# Substitutions in a nanobody against Group-specific protein

Target, Group-specific protein: MAKIKVYQAKEENMETVKNIIDVEEQNPTAENLQSLYACVLDTEDMALPESYIEEDILIDSIEVMVNASQSKVRDLGAYDVIEVQNKGKKTQILLLADEEYEIIEG

Starting nanobody, numbered sequentially along the chain: EVKLVESGGGLVQPGGSLRLSCAASGFTSIPRLMGWYRQTPGKQRDLVADISYDEDEFYGDSVKGRFTISRDNTKNTVYLQMNSLKPEDTAVYYCAALQSEGRYTDYWGQGTQVTVSS

Co-folded model of the target and the binder:
């Protein structure tokens, strides 16, 4: 079972977030996610197929979920953070420009 | 032009079954992801189920074990078999598809009404 959260930088903080990621070349910290981002998706435990995690299909499924949400700041895209907690392990996916991403294991 | 057309909605009694279909046209390649969402008035669209081009399935918690998603890639059609229907399943059901090129492109149908009432 997996819990999924998605964070999107608040509009007023996007320039700050871009500076952290693009200029300072840092990953957003937990404090950054609390202060600079909004949590726009927070799921209950879900039965997530292993292939969705190992292949980037999960990002596609989350894109549809976020884009359908009334809570979103914007459509899913660069600088967003996807957090997956599965079997006690937390993994973060930082979305980047040009459809790239970085996996951050915690 | 990409089009998604849902069909199969209707009125059914609790415990009953329905099968939804969504025919996709206008895609140049097999959609990477197809799925079903549902919406009640005043609420956001919630994931019911989605299915990858390799037919791996992902279900929302409230429908797991009762609903089955499938797809026919030769027809670019996705299906949702809904069993053991409950009044809380009453909603407009939308088909969605993601184009295999360009990760952030979504397409939606116009929706089909499912009503579960005695």
């Amino acid at each position: 079972m997996a819990k999924i959260k998605v964070y999107q930088a608040k509009e007023e903080n996007m320039e700050t977030v871009k500076n952290i990621i693009d200029v300072e070349e840092q990953n957003p910290t937990a404090e950054n996610l609390q202060s600079l981002y909004a949590c726009v998706l927070d799921t209950e435990d879900m039965a997530l197929p292993e292939s969705y995690i190992e292949e980037d299909i999960l990002i596609d499924s989350i894109e549809v979920m976020v884009n359908a949400s009334q809570s979103k700041v914007r459509d899913l895209g660069a600088y967003d953070v996807i957090e997956v907690q599965n079997k006690g392990k937390k993994t973060q996916i930082l979305l980047l420009a040009d459809e790239e991403y970085e996996i951050i294991e915690g | 032009e990409v089009k998604l057309v849902e069909s199969g909605g209707g009125l059914v009694q609790p415990g009953g079954s329905l099968r939804l279909s969504c025919a996709a046209s206008g895609f140049t390649s097999i959609p990477r992801l197809m799925g079903w969402y549902r919406q009640t008035p005043g609420k956001q669209r919630d994931l019911v189920a989605d299915i990858s081009y390799d037919e791996d399935e992902f279900y929302g918690d409230s429908v797991k074990g009762r609903f089955t998603i499938s797809r026919d890639n030769t027809k670019n059609t996705v299906y949702l078999q809904m069993n053991s229907l409950k009044p809380e399943d009453t909603a407009v059901y939308y088909c969605a598809a993601l184009q295999s090129e360009g990760r952030y492109t979504d397409y939606w149908g116009q929706g089909t009404q499912v009503t579960v009432s005695s």

Every structure and outcome described here came from a model's prediction, not from an experiment.

## 1. Candidate T105V

Following T105V, the complex showed essentially unchanged predicted binding, and the starting design remained the incumbent. Binder Thr105, in CDR3, had made a backbone hydrogen bond to target Glu63. Valine held no lasting contact, which suggested that this bond contributed little.

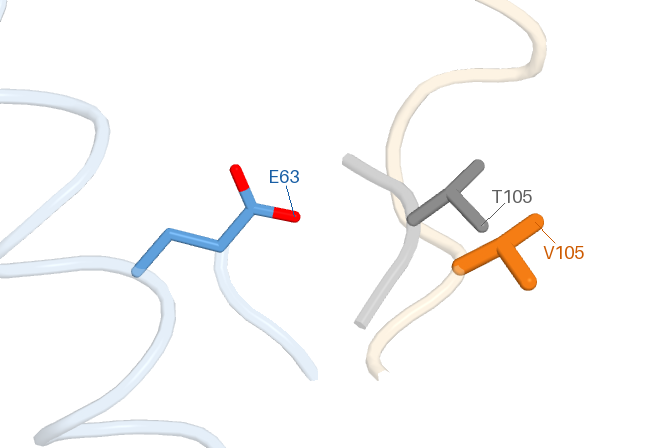
T105V near target Glu63, with the old side chain in gray, the new one in orange and the target residue in blue. Here and below, any dashes link polar atoms that lie close in one sampled model; the text counts only contacts that most of the models share.

## 2. Candidate T105A

The model estimated that T105A did not appreciably change binding, so the incumbent stood. Alanine also gave up the bond to target Glu63, and binder Tyr104 no longer rested against target Glu99. Neither contact appeared essential.

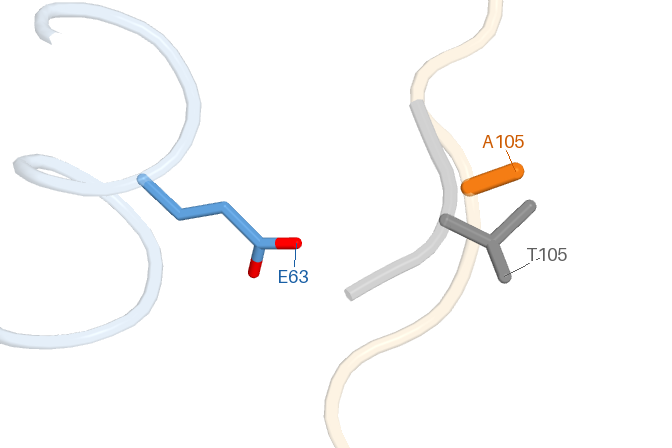
T105A beside target Glu63.

## 3. Candidate D50E

Once D50E was introduced, the predicted interaction weakened sharply, and the candidate was dropped. Binder Asp50, in CDR2, had hydrogen-bonded to the target's helical residues Tyr52 and Ser61. With glutamate, the nanobody could not be placed reliably. Since glutamate keeps the charge but adds a methylene group, these bonds probably depended on exact reach.

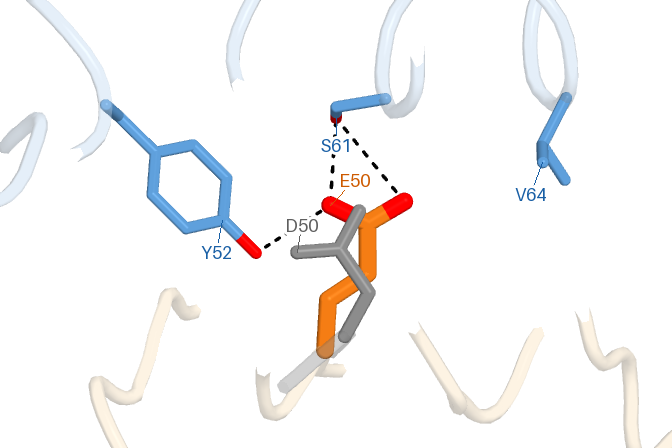
D50E with target Tyr52, Ser61 and Val64.

## 4. Candidate D50Y

Per the model, binding after D50Y fell far below that of the incumbent, which was retained. No dependable bound arrangement emerged. Tyrosine can form hydrogen bonds, but its hydroxyl presumably lay too far from the backbone to meet target Tyr52 and Ser61 as aspartate had.

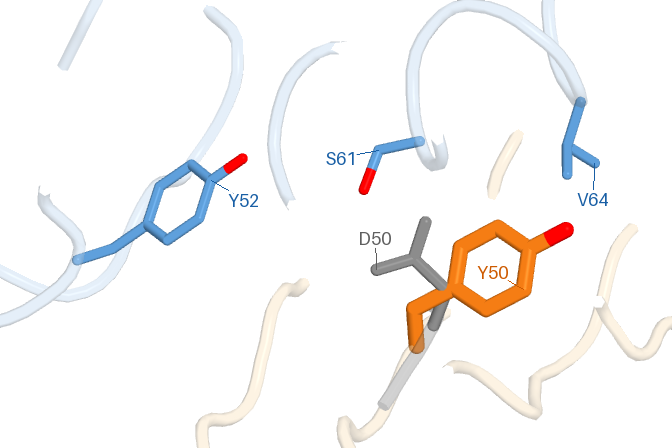
D50Y among target Tyr52, Ser61 and Val64.

## 5. Candidate T105N

The T105N variant's predicted affinity was roughly maintained, and threonine stayed. Asparagine preserved the backbone bond to target Glu63, while binder Tyr37 lost its packing and hydrogen bond with target Met65. The similar results for valine, alanine and asparagine suggested a tolerant position.

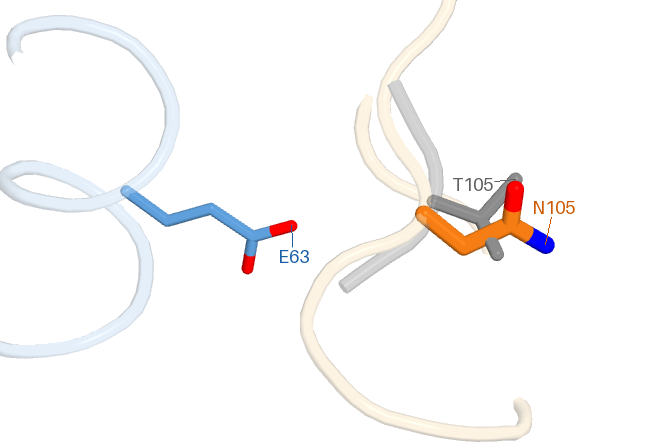
T105N next to target Glu63.

## 6. Candidate D50F

D50F amounted to a large downgrade in predicted binding and was discarded. The model could not settle on a binding mode. Phenylalanine has no polar side-chain group, so a likely cause was the loss of aspartate's well-placed hydrogen bonds to target Tyr52 and Ser61.

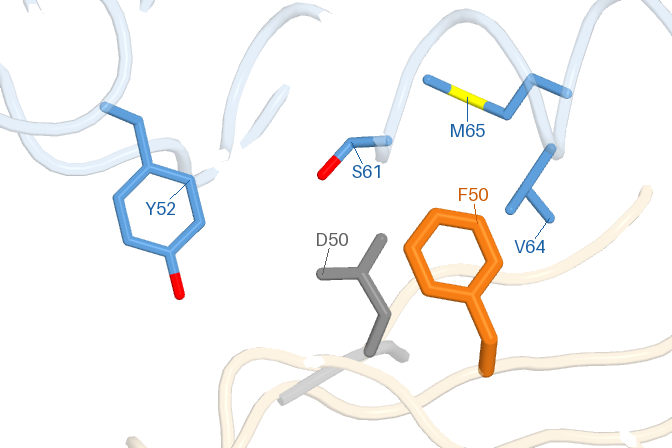
D50F with target Tyr52, Ser61, Val64 and Met65.

## 7. Candidate S52I

Following S52I, the modelled complex showed impaired binding, so serine was kept. Binder Ser52, in CDR2, had nestled against target Tyr52 and Ile57. Isoleucine might seem suited to such neighbours, but it left the nanobody's placement uncertain, perhaps because the branched side chain needed more room.

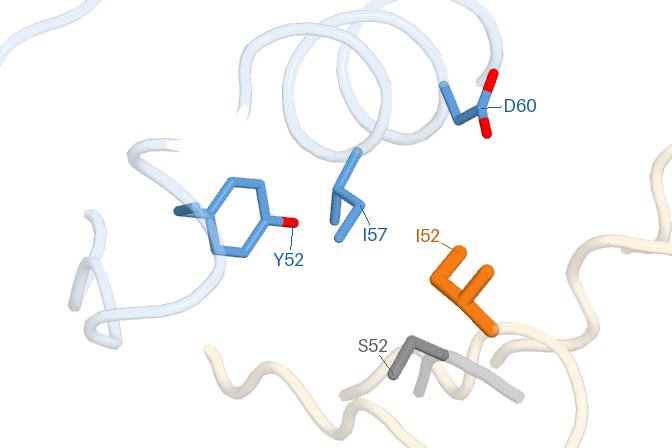
S52I near target Tyr52, Ile57 and Asp60.

## 8. Candidate R32H

The model estimated that R32H left binding about the same, and the incumbent stood. Binder Arg32, in CDR1, had formed a salt bridge with target Asp60, whereas histidine only grazed target Ile57 and Asp60. Binder Tyr104 also lost its packing against target Glu63 and Glu99. The salt bridge therefore appeared dispensable.

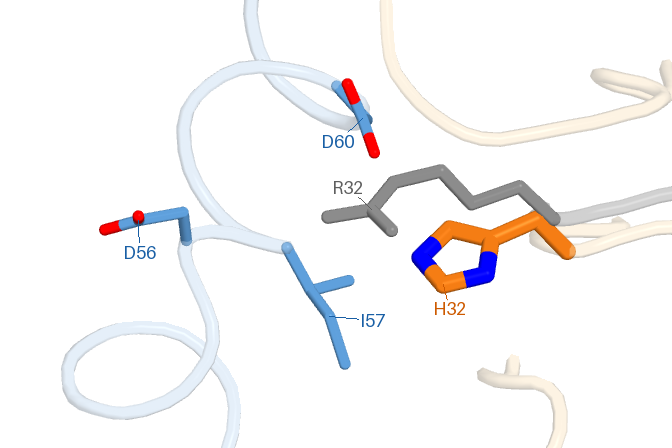
R32H alongside target Asp56, Ile57 and Asp60.

## 9. Candidate S52F

Once S52F was introduced, the computed interaction weakened greatly, and the substitution was rejected. No trustworthy complex was obtained. Like isoleucine, the still larger phenylalanine probably overfilled the space that serine had occupied beside target Tyr52 and Ile57.

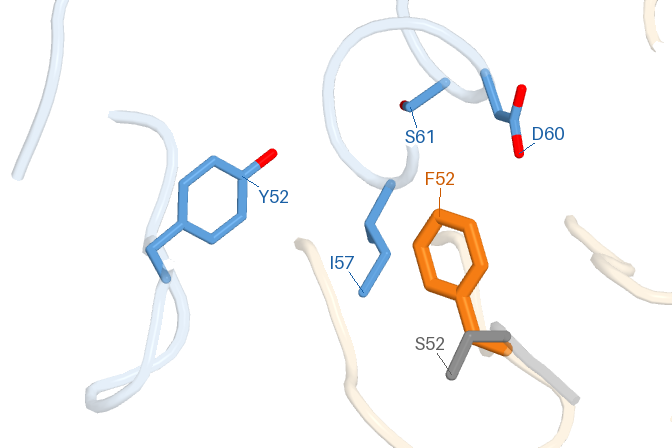
S52F with target Tyr52, Ile57, Asp60 and Ser61.

## 10. Candidate D106V

Per the model, binding after D106V moved upward, and this candidate became the incumbent. Binder Asp106, in CDR3, had hydrogen-bonded to target Asn67 but held its negative charge close to target Glu63. Valine instead packed against target Val64 and Asn67, while binder Trp108 gained a hydrogen bond to that same asparagine. The benefit plausibly came from exchanging charge repulsion for nonpolar contact with the helix.

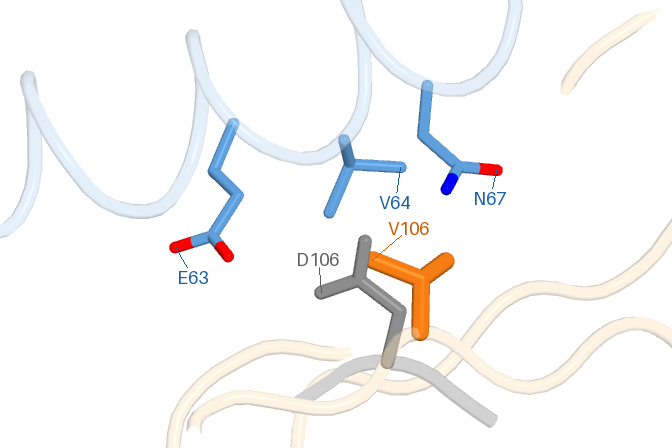
D106V beside target Glu63, Val64 and Asn67.

## 11. Candidate S100R

The S100R variant's predicted affinity increased, and the substitution was carried forward with D106V. Binder Ser100, in CDR3, had made no persistent contact, but arginine formed salt bridges with target Asp60 and Glu63. A long, positive side chain apparently suited this acidic patch. New packing may also have helped: binder Leu33, Leu47 and Leu98 met target Tyr52, Met46 and Val64, respectively.

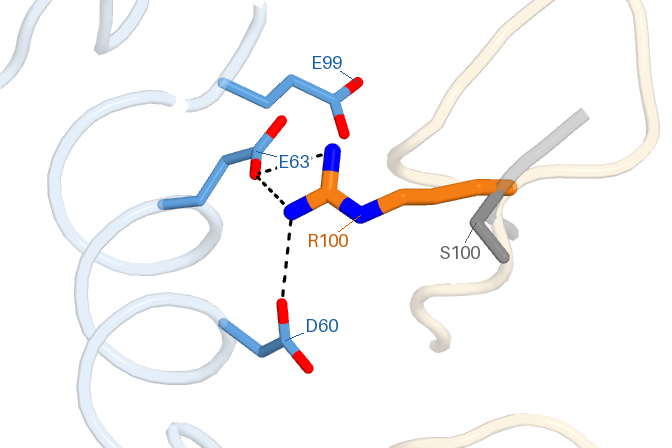
S100R with target Asp60, Glu63 and Glu99.

## 12. Candidate F58M

F58M represented an upgrade to predicted binding, making D106V/S100R/F58M the incumbent. Binder Phe58, in CDR2, had lain against target Met46, Ala47, Leu48, Pro49, Tyr52 and Met65. Methionine kept these contacts except for Ala47 and Met65, and binder Ser62 gained hydrogen bonds to target Glu44. Meanwhile, binder Arg100 lost its salt bridges and binder Leu33 parted from target Tyr52. Flexible methionine may have fitted the target loop better than a rigid ring, although these mixed changes did not fully explain the gain.

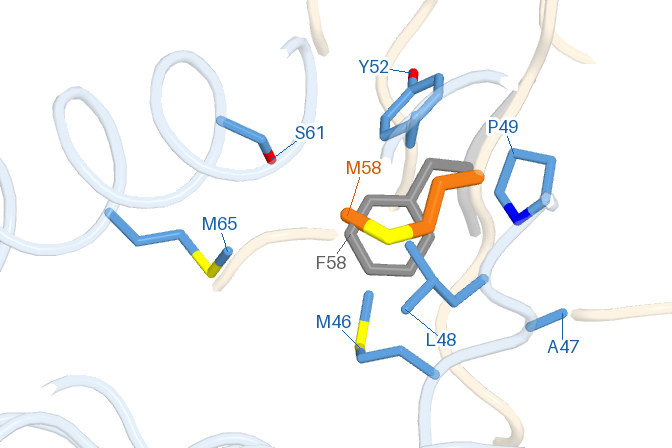
F58M among target residues including Met46, Leu48, Pro49 and Tyr52.

## 13. Candidate L33Y

Following L33Y, the complex showed severely impaired predicted binding, and leucine was retained. Binder Leu33, in CDR1, had rested on target Asp60 and Ser61. Tyrosine touched both and reached target Val64 too, but binder Leu47 separated from target Met46, and binder Ser62 lost its backbone bond to target Glu44. Binder Asp61 also drew away from the like-charged target Asp45. The larger ring may have levered the framework off this target loop.

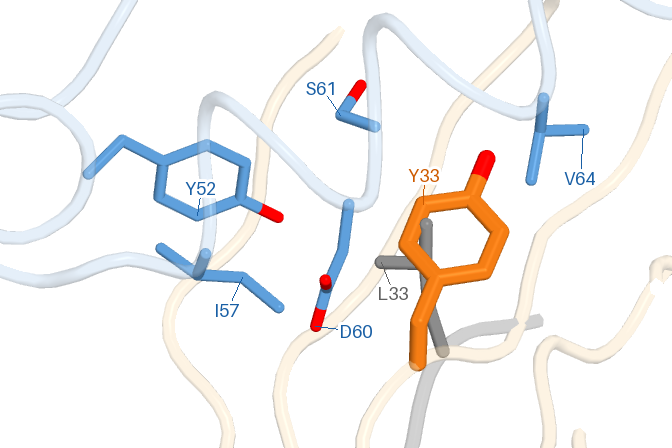
L33Y with target Tyr52, Ile57, Asp60, Ser61 and Val64.

## 14. Candidate R32S

The model estimated that R32S made little difference to binding, so it was not adopted. Serine merely brushed target Asp60, where binder Arg32 had formed a salt bridge. Binder Arg100 took over that pairing, possibly compensating, though R32H had already suggested that the original bridge mattered little.

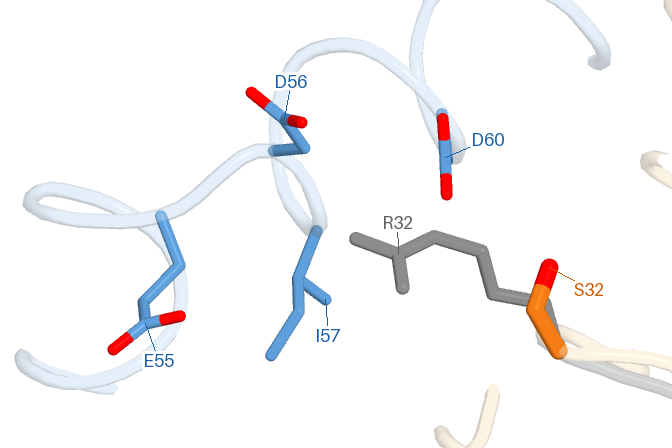
R32S near target Glu55, Asp56, Ile57 and Asp60.

## 15. Candidate T28P

Once T28P was introduced, the predicted interaction persisted much as before, and the incumbent remained. Neither threonine nor proline at this CDR1 position engaged the target consistently, which probably explained the tolerance.

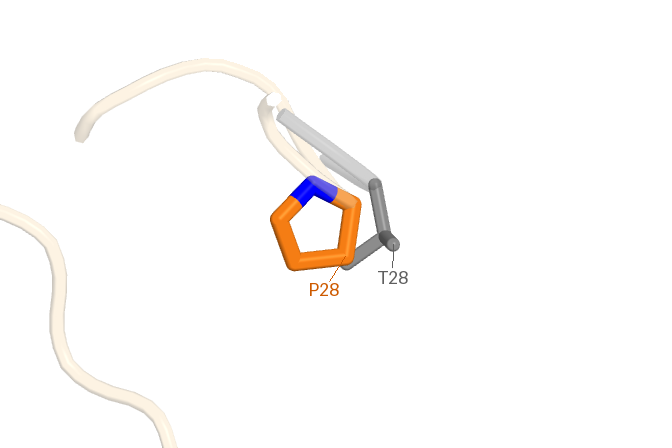
T28P, with no target residue near enough to be drawn.

## 16. Candidate E57A

Per the model, binding after E57A moved neither clearly up nor down, leaving the incumbent in place. Both binder Glu57, in CDR2, and its replacement only skimmed target Ala47, Pro49 and Tyr52. Binder Asp56 lost its packing with target Tyr52 but also escaped the nearby charge of target Glu55, changes that may have cancelled out.

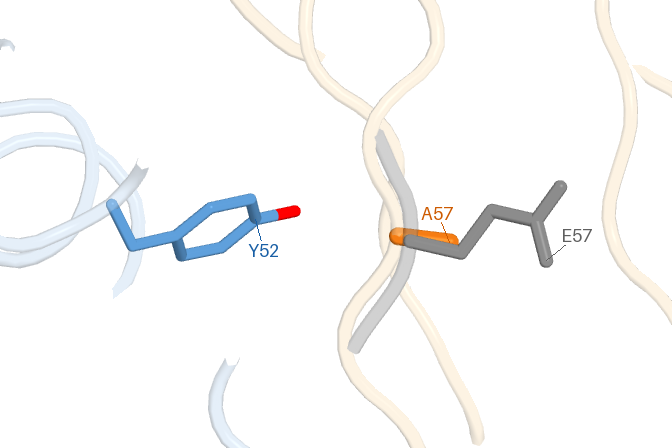
E57A beside target Tyr52.

## 17. Candidate D50S

The D50S variant's predicted affinity decreased steeply, and aspartate stayed. Serine kept a hydrogen bond to target Ser61 but lost the bonding and packing with target Tyr52. The nanobody shifted: its Leu33 moved from target Ser61 to Ile57, and its Tyr37 left target Ala68 and bonded to the backbone of target Ser61 instead of Met65. Because a smaller residue also fared badly, the position seemed to require aspartate's particular reach and bonding geometry.

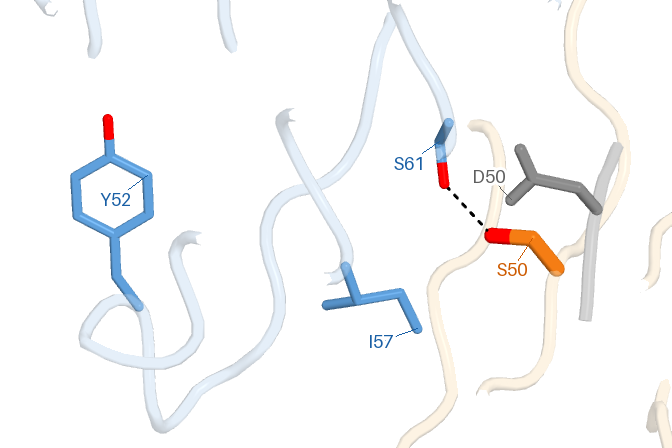
D50S with target Tyr52, Ile57 and Ser61.

## 18. Candidate R103G

R103G amounted to a neutral substitution for predicted binding and was not carried forward. In the incumbent, binder Arg103 of CDR3 had no stable target partner. Glycine made a backbone hydrogen bond to target Glu99, and binder Arg32 and Arg100 gained salt bridges to target Asp56. These gains were perhaps offset, as binder Leu47 lost contact with target Met65 and binder Ser62 lost its bonds to target Glu44.

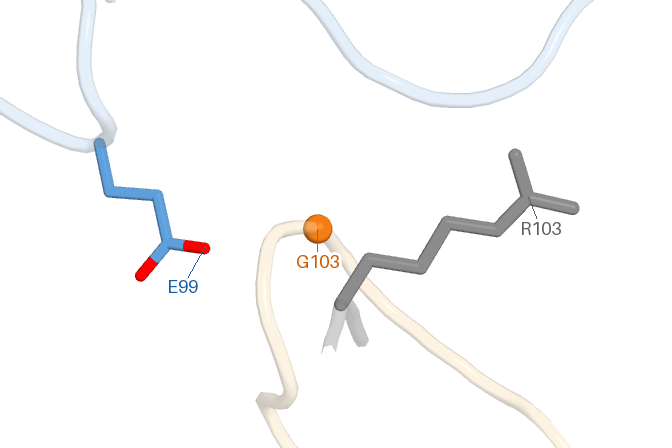
R103G near target Glu99, with the old binder superimposed on the new pose.

## The final design

The best design was D106V/S100R/F58M. It was predicted to bind far better than the starting nanobody, and its interface was modelled with confidence.

Final sequence: EVKLVESGGGLVQPGGSLRLSCAASGFTSIPRLMGWYRQTPGKQRDLVADISYDEDEMYGDSVKGRFTISRDNTKNTVYLQMNSLKPEDTAVYYCAALQREGRYTVYWGQGTQVTVSS

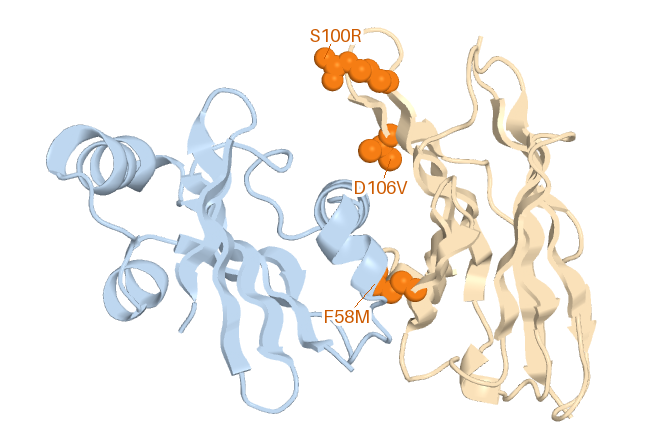
The whole final complex, with the target in pale blue, the binder in pale orange and the side chains changed by D106V/S100R/F58M as orange spheres.

## What this target wants from a binder

The predictions favored a precise fit around target Tyr52, Ile57 and Ser61. On the binder, this meant aspartate at position 50 for hydrogen bonding, a small residue such as serine at 52, and leucine rather than tyrosine at 33.

Nonpolar packing flanked this centre. Valine was preferred to aspartate at binder position 106, against the target helix, and methionine to phenylalanine at 58, against the loop containing target Met46 and Pro49. The binder's framework residues Tyr37, Leu47 and Trp108 together covered target Val64, Met65 and Ala68, although their importance was not tested by substitution. Arginine was favored at binder position 100, near the target's acidic residues, even though its salt bridges did not persist in the final model. Binder positions 28, 32, 57, 103 and 105 tolerated the substitutions tried, without clear benefit.

For the binder, the predictions argued against replacing Asp50, adding bulk at 33 or 52, or leaving a negative charge at 106 beside target Glu63.